Mutating a nanobody against a NIPSNAP domain-containing protein

The target was a NIPSNAP domain-containing protein from Ketogulonicigenium vulgare.

Target sequence: MILEITSYTPHDGMAEAVLAHRKRGCDVRAAMGLPRGDVYLLVDGTGPVVRWLCQYPDRAAFDADMAARALSPDFAVQREEMGKLIAGFSREVFTKE

Starting nanobody, numbered sequentially: QVQLQESGGGLVQAGGSLRLSCAVSGSISSLNSVDWYRQAPGKQRELVASLYSGGRTNYADSVKGRFTITRDNAKNTVYLQMNSLKPEDTAVYYCHARRFNLDSKDDTEHYWGQGTQVTVSS

Modelled complex:
Amino acid sequence: MILEITSYTPHDGMAEAVLAHRKRGCDVRAAMGLPRGDVYLLVDGTGPVVRWLCQYPDRAAFDADMAARALSPDFAVQREEMGKLIAGFSREVFTKE
Amino acid sequence: QVQLQESGGGLVQAGGSLRLSCAVSGSISSLNSVDWYRQAPGKQRELVASLYSGGRTNYADSVKGRFTITRDNAKNTVYLQMNSLKPEDTAVYYCHARRFNLDSKDDTEHYWGQGTQVTVSS
Repeated sequence: MILEITSYTPHDGMAEAVLAHRKRGCDVRAAMGLPRGDVYLLVDGTGPVVRWLCQYPDRAAFDADMAARALSPDFAVQREEMGKLIAGFSREVFTKE
Repeated sequence: QVQLQESGGGLVQAGGSLRLSCAVSGSISSLNSVDWYRQAPGKQRELVASLYSGGRTNYADSVKGRFTITRDNAKNTVYLQMNSLKPEDTAVYYCHARRFNLDSKDDTEHYWGQGTQVTVSS
């Protein structure tokens, strides 16, 4: 079981726009037959306020998902638009123990 | 691959001005931000200013109203105009850039210049 977490730091005043945009990204994933994942908003603590989490059965499924995303014109649009809304981005990948 | 080269550092009296330049190899439009950091002896490297691809800027509180970050896309160059310089501004200034890799396995890419010395005498 693989967990992917992406974390988005919005520009000042852009948290709702980033959240909405990341939710639309889940719709793009579903249209491609990929897992939607789940979008979270930080309510307590510090750090990036918008996060997306997605589970995969194994590393091969994660790698196939990454390859599919890289070839998608619809995701290319999503990437370009998100890049304008955020001041920071990170990706972390975990194995479930 | 992106390479960054700073220039414009030097010695200046307090109250003076300097303009730093950061020449970007490759397309500056492919970067999500170009930033200036500084590091004084014995201190941690600190963010001074950021210029994001959408044109937004951000400044450290210690430099607001005195420093201005701009870019010239035709010259592939980012500038830091430093006015009303204080001895506390003495540091090595580093150009930094970020590319967000939103759909690749790689995390955010970071690029650093080698730095340029700014010395502000009292």

All structures were computed, and every verdict on binding came from assessing those predicted interfaces rather than from measurement.

Candidate 1 changed the starting nanobody, the first parent, by Tyr52→Pro, Phe100→Ile, Ser104→Thr and Asp107→Leu. Tyr52 had touched target His11 and Ala87, Phe100 had covered target Ile86 through Phe89, and Ser104 and Asp107 had hydrogen-bonded to target Arg91. The set was predicted to be very harmful. No reliable pose emerged, possibly because two aromatic contacts were removed together.

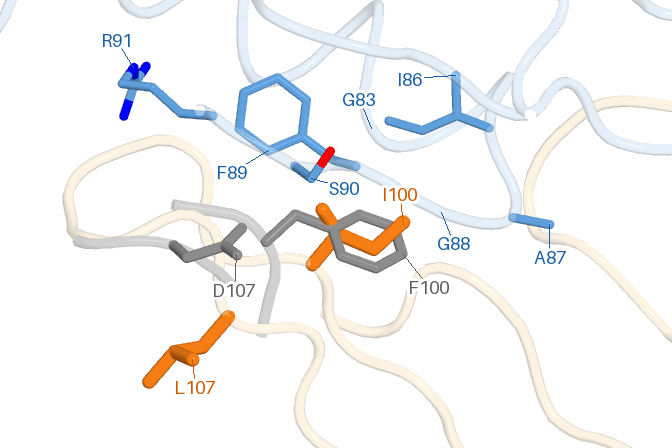
Phe100→Ile and Asp107→Leu beside target Ile86 through Arg91, with old side chains gray, new ones orange and target residues blue. Dashes in these pictures mark polar contacts in a single prediction; the discussion ignores those that don't recur across predictions.

Candidate 2 carried Arg98→Asn and Lys105→Thr. Arg98 had hydrogen-bonded to the backbone of target Ala87, while Lys105 had touched target Met66 and paired with Asp63, near the like-charged Arg59. The calculation strongly disfavored it and gave no dependable placement. Asparagine may have been too short to replace arginine's bond.

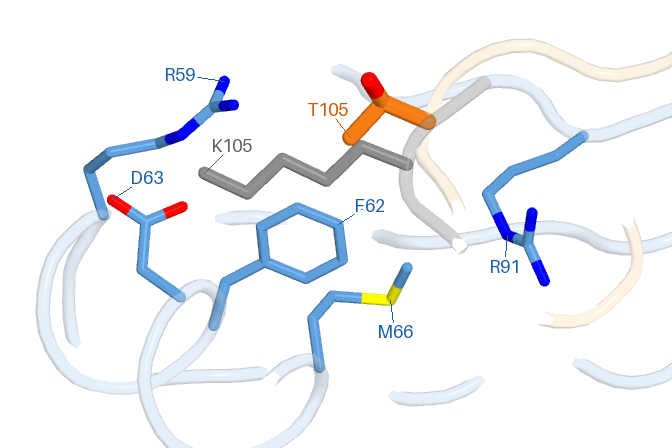
Lys105→Thr near target Arg59, Asp63 and Met66.

Candidate 3 combined Phe100→Leu, on the target's Ile86–Phe89 stretch, with Asp103→Ala, which removed a side chain resting on target Arg79. This was expected to hurt badly. The pose became uncertain, perhaps because both replacements offered less contact surface.

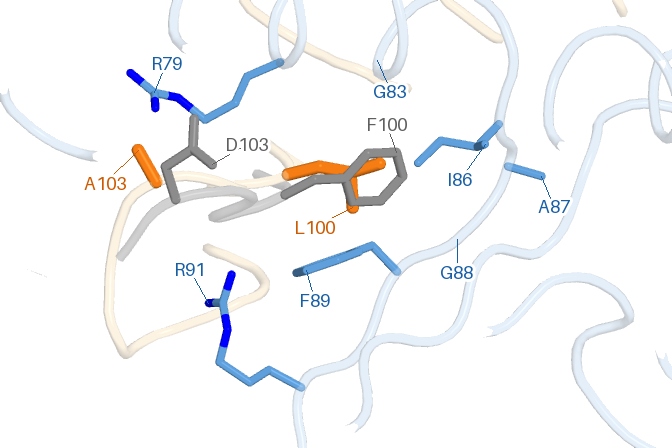
Phe100→Leu and Asp103→Ala with target Arg79 and Ile86 through Phe89.

Candidate 4 introduced Asn101→Gln, Leu102→Gln, Asp103→Val and Asp107→Asn. Leu102 and Asp103 had lain against target Arg79, Leu102 also against Phe89, and all but Asp103 had hydrogen-bonded to target Arg91. Binding was predicted to diminish. Without a trustworthy pose the cause was unclear, though polar glutamine might suit the Phe89 surface poorly.

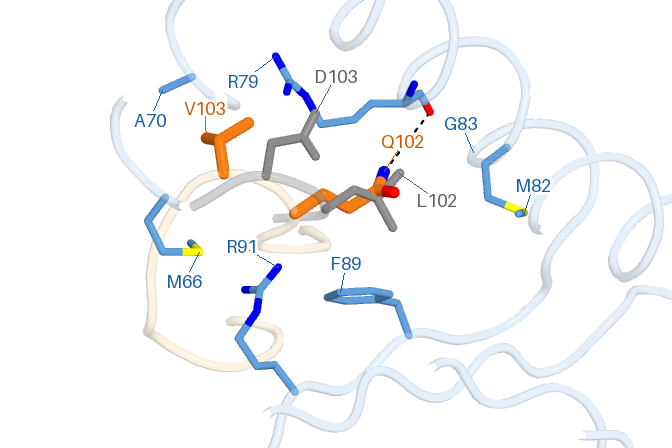
Leu102→Gln and Asp103→Val near target Arg79, Phe89 and Arg91.

In candidate 5, Phe100→Leu and Leu102→Gly altered two residues that touched target Phe89. The pair was predicted to be severely harmful. The nanobody could not be placed with confidence, plausibly because glycine gave up nonpolar packing and loosened the CDR3 loop.

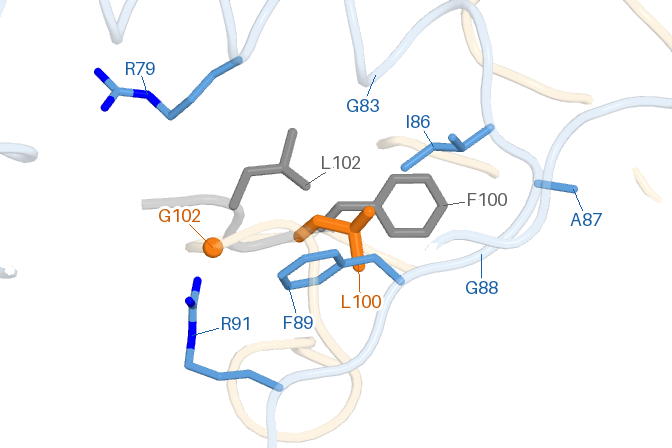
Phe100→Leu and Leu102→Gly, overlaid on the parent's pose, near target Arg79 and Phe89.

Candidate 6 paired Gly54→Pro with Asp107→Gly. Gly54 had made no consistent contact, whereas Asp107 had touched target Ser90 and bonded to the Arg91 backbone. The calculation favored this candidate, which became the parent. Pro54 now rested against target Lys84, while Gly107 only grazed target Phe89 and Arg91. Proline's added contact and rigidity may have outweighed the lost bond.

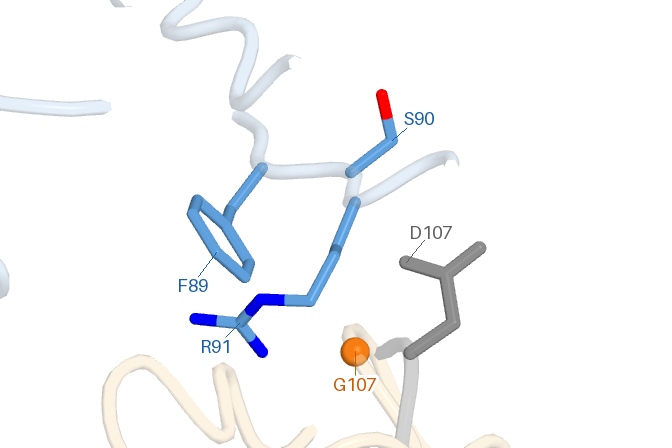
Asp107→Gly beside target Phe89, Ser90 and Arg91.

Candidate 7 made Arg56→Ile, beside target His11, and Leu102→Phe, against target Arg79, Met82 and Phe89. These mutations were predicted to boost binding and were carried forward. Both positions kept their partners. The nanobody's Asp103 shifted from target Arg79 to Ala70, its Asn101 lost the bond to Arg91, and its Lys105 left Met66. The contacts did not explain the gain, although a larger ring might fill the site better.

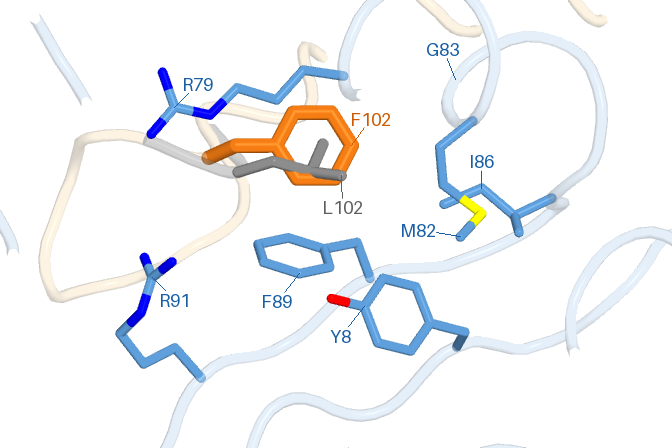
Leu102→Phe among target Tyr8, Arg79, Met82 and Phe89.

Candidate 8 contained Ser53→Gly and Phe102→Lys. Ser53 had merely brushed target Gly83, while Phe102 had nestled against target Arg79, Met82 and Phe89. The calculation heavily disfavored the pair and left the pose unresolved. Lysine probably fitted poorly, bringing positive charge into a largely nonpolar site beside an arginine.

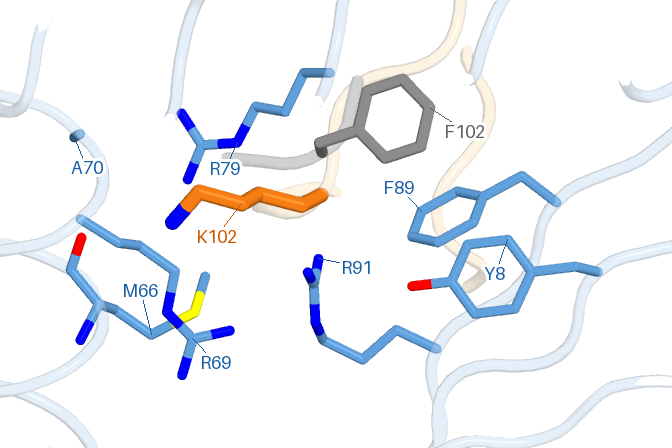
Phe102→Lys, overlaid on the parent's pose, near target Tyr8, Arg79 and Phe89.

Candidate 9 introduced Phe100→Tyr and Gly107→Tyr. Phe100 had contacted target Ile86, Gly88 and Phe89, and Gly107 had skimmed target Phe89 and Arg91. The mutations were expected to hurt greatly. No credible pose resulted; either the added hydroxyl at 100 or the bulk at 107 might have crowded the target strand.

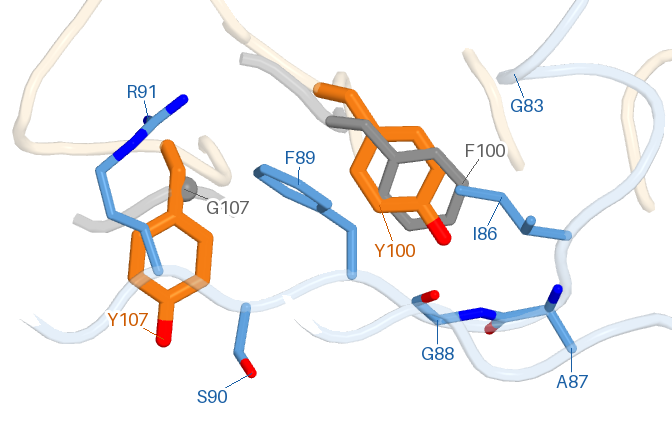
Phe100→Tyr and Gly107→Tyr along target Ile86 through Arg91.

Candidate 10 combined Ser104→Ile, Lys105→Ile, Gly107→Asp and Glu109→Ser. Ser104 had bonded through its backbone to target Arg91, and Lys105 had sat between target Arg59 and Asp63. Gly107 had made little contact and Glu109 no steady one. Predicted to be helpful, this set became the parent. Ile104 kept the backbone bond, Ile105 met target Phe62, and Ser109 stayed clear. Asp107 lay along target Phe89 through Arg91, and both it and the nanobody's Asn101 bonded to Arg91 again. Those bonds, the nonpolar contact and relief of charge repulsion may together have outweighed the lost salt bridge.

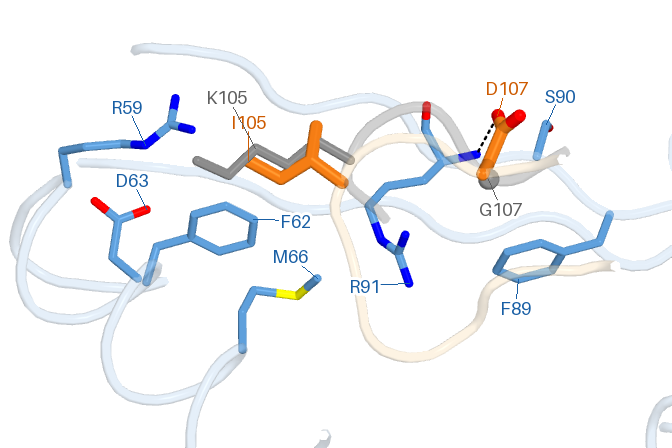
Lys105→Ile and Gly107→Asp with target Arg59, Phe62, Asp63 and Arg91.

Candidate 11 carried Ser53→Asp, Asn101→Tyr, Asp103→Glu and Ile105→Val. Ser53 had grazed target Gly83 and Lys84, Asn101 had bonded to target Arg91, Asp103 had formed a salt bridge with target Arg79, and Ile105 had touched target Phe62. Predicted binding diminished sharply. With no reliable pose, no single mutation could be blamed.

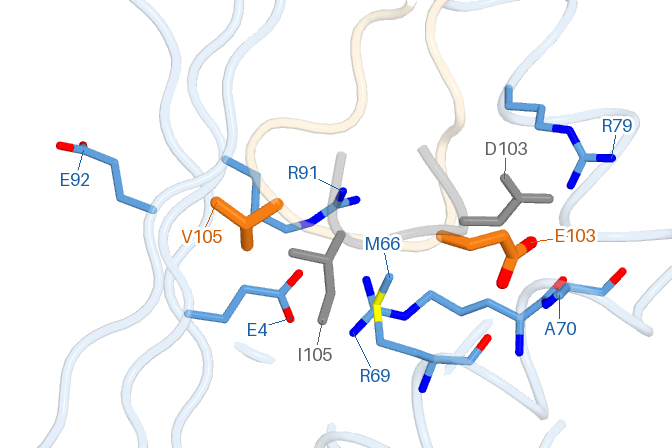
Asp103→Glu and Ile105→Val, overlaid on the parent's pose, near target Met66, Arg69 and Arg79.

In candidate 12, Ile105→Thr and Asp107→Gly altered the contacts with target Phe62 and Phe89 through Arg91, respectively. The pair was predicted to be harmless but no improvement, so the parent stayed. Both new residues touched the target only lightly, suggesting that neither old side chain was essential. Threonine's tolerance here also cast suspicion on Arg98→Asn in candidate 2, although the parents differed.

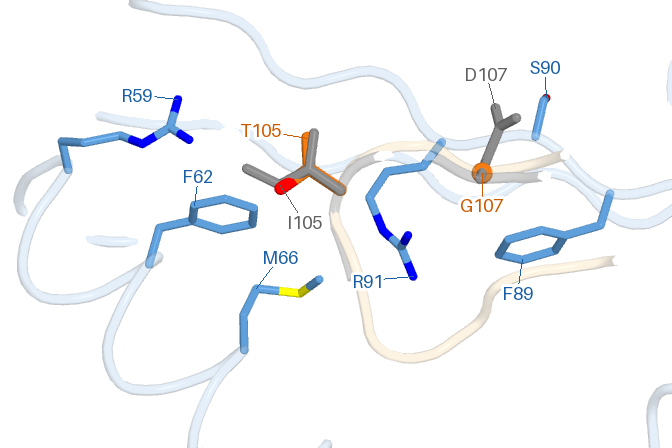
Ile105→Thr and Asp107→Gly near target Phe62, Met66 and Arg91.

Candidate 13 joined Ile56→Tyr, beside target His11, with Phe100→Pro, on target Ile86 through Phe89. The calculation strongly disfavored it. Its placement was uncertain, perhaps because proline both removed the aromatic ring and constrained the loop backbone.

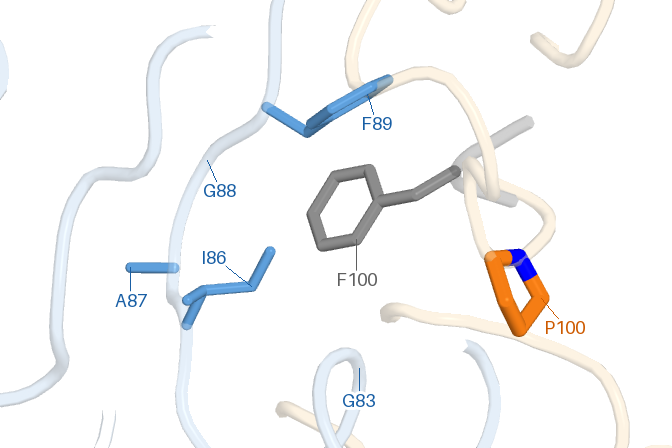
Phe100→Pro, overlaid on the parent's pose, beside target Ile86 through Phe89.

Candidate 14 made Pro54→Gln and Thr108→Arg. Pro54 had leaned on target Lys84, and Thr108 had lightly touched target Phe89. These were predicted to be highly harmful, and no convincing pose appeared. Glutamine may have relaxed the CDR2 loop, or arginine may have been too large beside the target strand.

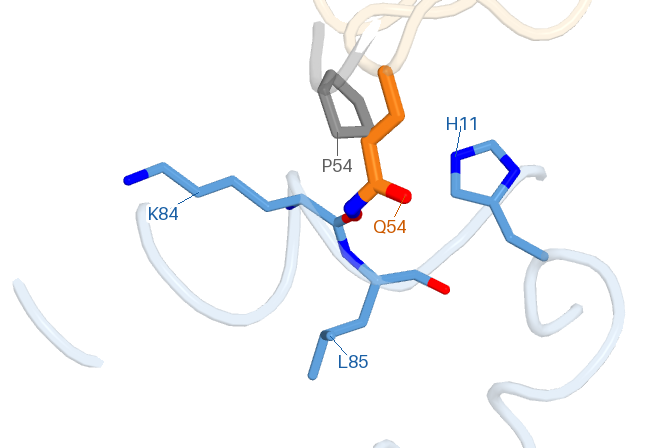
Pro54→Gln near target His11, Lys84 and Leu85.

Candidate 15 combined Pro54→Arg with Phe102→Leu. Pro54 had contacted target Lys84, and Phe102 had by now reached target Tyr8 and Ile86 as well as Arg79, Met82 and Phe89. The pair was expected to hurt substantially. Arg54 touched target His11 and Lys84, but Leu102 missed Tyr8 and Ile86, and the nanobody's Asp103 lost target Ala70. A less filled site and positive charge beside Lys84 were both plausible causes.

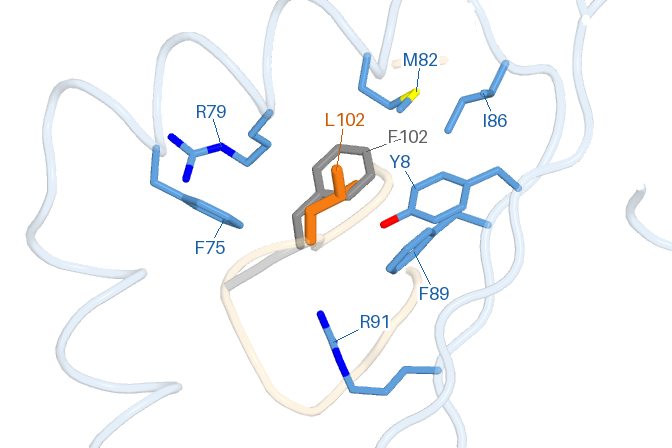
Phe102→Leu among target Tyr8, Met82, Ile86 and Phe89.

Candidate 16 introduced Tyr52→Asn, Pro54→Met, Ile56→Met and Phe100→Met. Between them, the old residues had covered target His11, Lys84 and Ile86 through Phe89. Binding was predicted to diminish greatly. The pose was poorly defined, possibly because flexible side chains had replaced rigid ones.

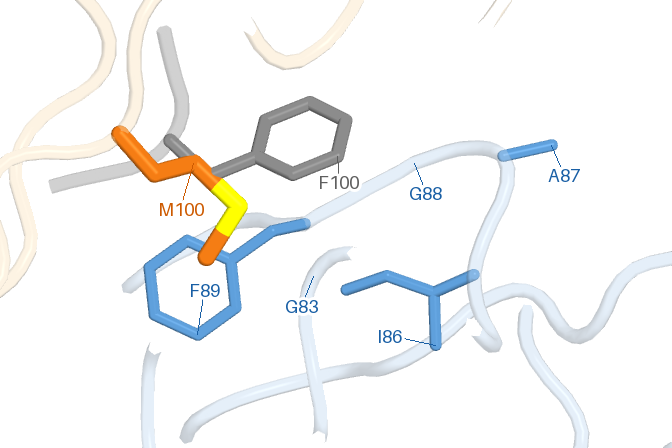
Phe100→Met, overlaid on the parent's pose, beside target Ile86 through Phe89.

Candidate 17 contained Ser53→Gln, Pro54→His, Phe100→Met and Asp107→Gln. Ser53 and Pro54 had lain near target Lys84, while Phe100 and Asp107 had spanned target Ile86 through Arg91. The set was predicted to be very harmful and yielded no secure pose. Losing the rings at 54 and 100 may again have mattered.

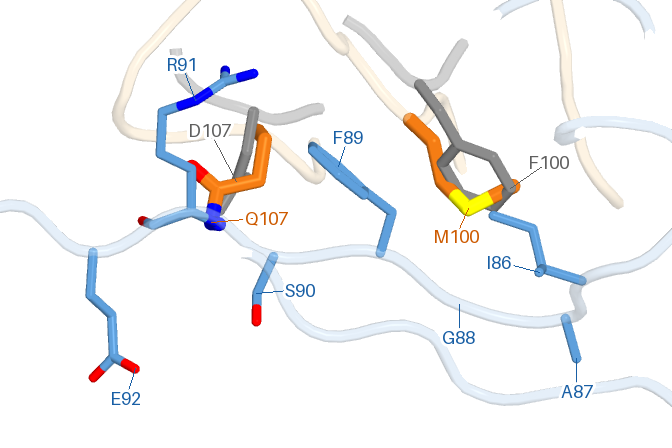
Phe100→Met and Asp107→Gln along target Ile86 through Glu92.

Candidate 18 paired Ile104→Thr with Asp106→Glu. Ile104 had bonded through its backbone to target Arg91, and Asp106 had lacked a steady partner. The mutations were expected to help and were kept. Thr104 preserved the bond, and Glu106 just reached Arg91. The longer acidic side chain may have complemented that arginine, though so light a contact explained little.

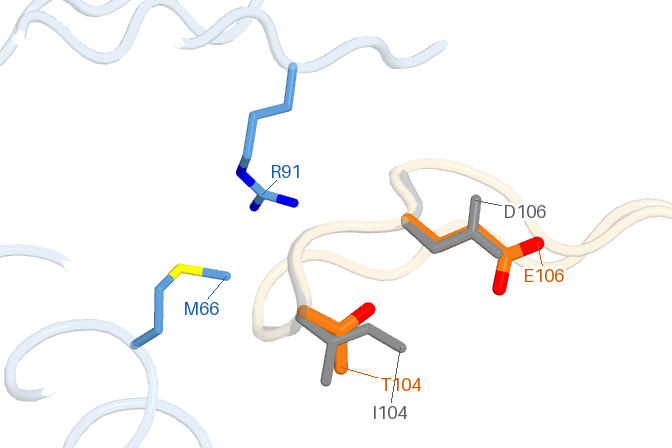
Ile104→Thr and Asp106→Glu near target Met66 and Arg91.

Candidate 18 was the best design overall, with a confidently modelled interface and far better predicted binding than the start. It retained Gly54→Pro, Arg56→Ile, Leu102→Phe, Ser104→Thr, Lys105→Ile, Asp106→Glu and Glu109→Ser.

Final sequence: QVQLQESGGGLVQAGGSLRLSCAVSGSISSLNSVDWYRQAPGKQRELVASLYSPGITNYADSVKGRFTITRDNAKNTVYLQMNSLKPEDTAVYYCHARRFNFDTIEDTSHYWGQGTQVTVSS

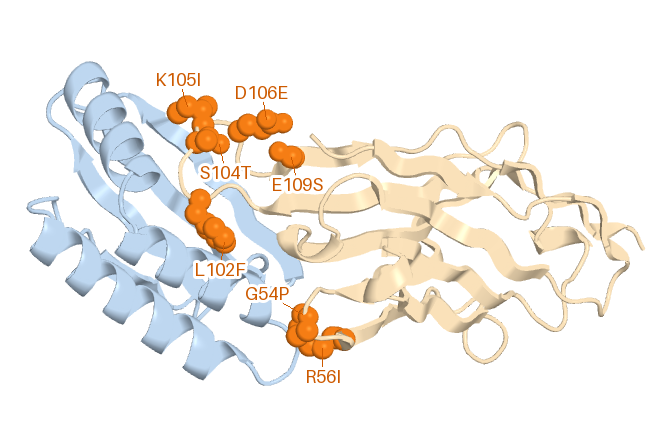
The final complex, with the target pale blue, the nanobody pale orange and side chains that differ from the start as orange spheres.

The predictions favored a CDR3 that followed the target's Ala87–Arg91 strand, with hydrogen bonds from Arg98 to Ala87, Thr108 to Phe89, and residues 101, 102, 104 and 107 to Arg91. Position 104 bonded through its backbone and accepted serine, isoleucine or threonine. Two nanobody phenylalanines supplied the main packing: Phe100 over target Ile86 through Phe89, and Phe102 among target Tyr8, Arg79, Met82, Ile86 and Phe89. Around them, the calculation favored acidic Asp103 at target Arg79, isoleucine or threonine at 105 near target Phe62, aspartate or glycine at 107, rigid Pro54 against target Lys84, and Tyr52 and Ile56 at target His11.

Because mutations always came in groups, individual preferences remained inferences. The predictions argued against replacing Phe100 or Pro54, shortening Arg98, putting a smaller or polar residue at 102, and adding bulk at 107 or 108.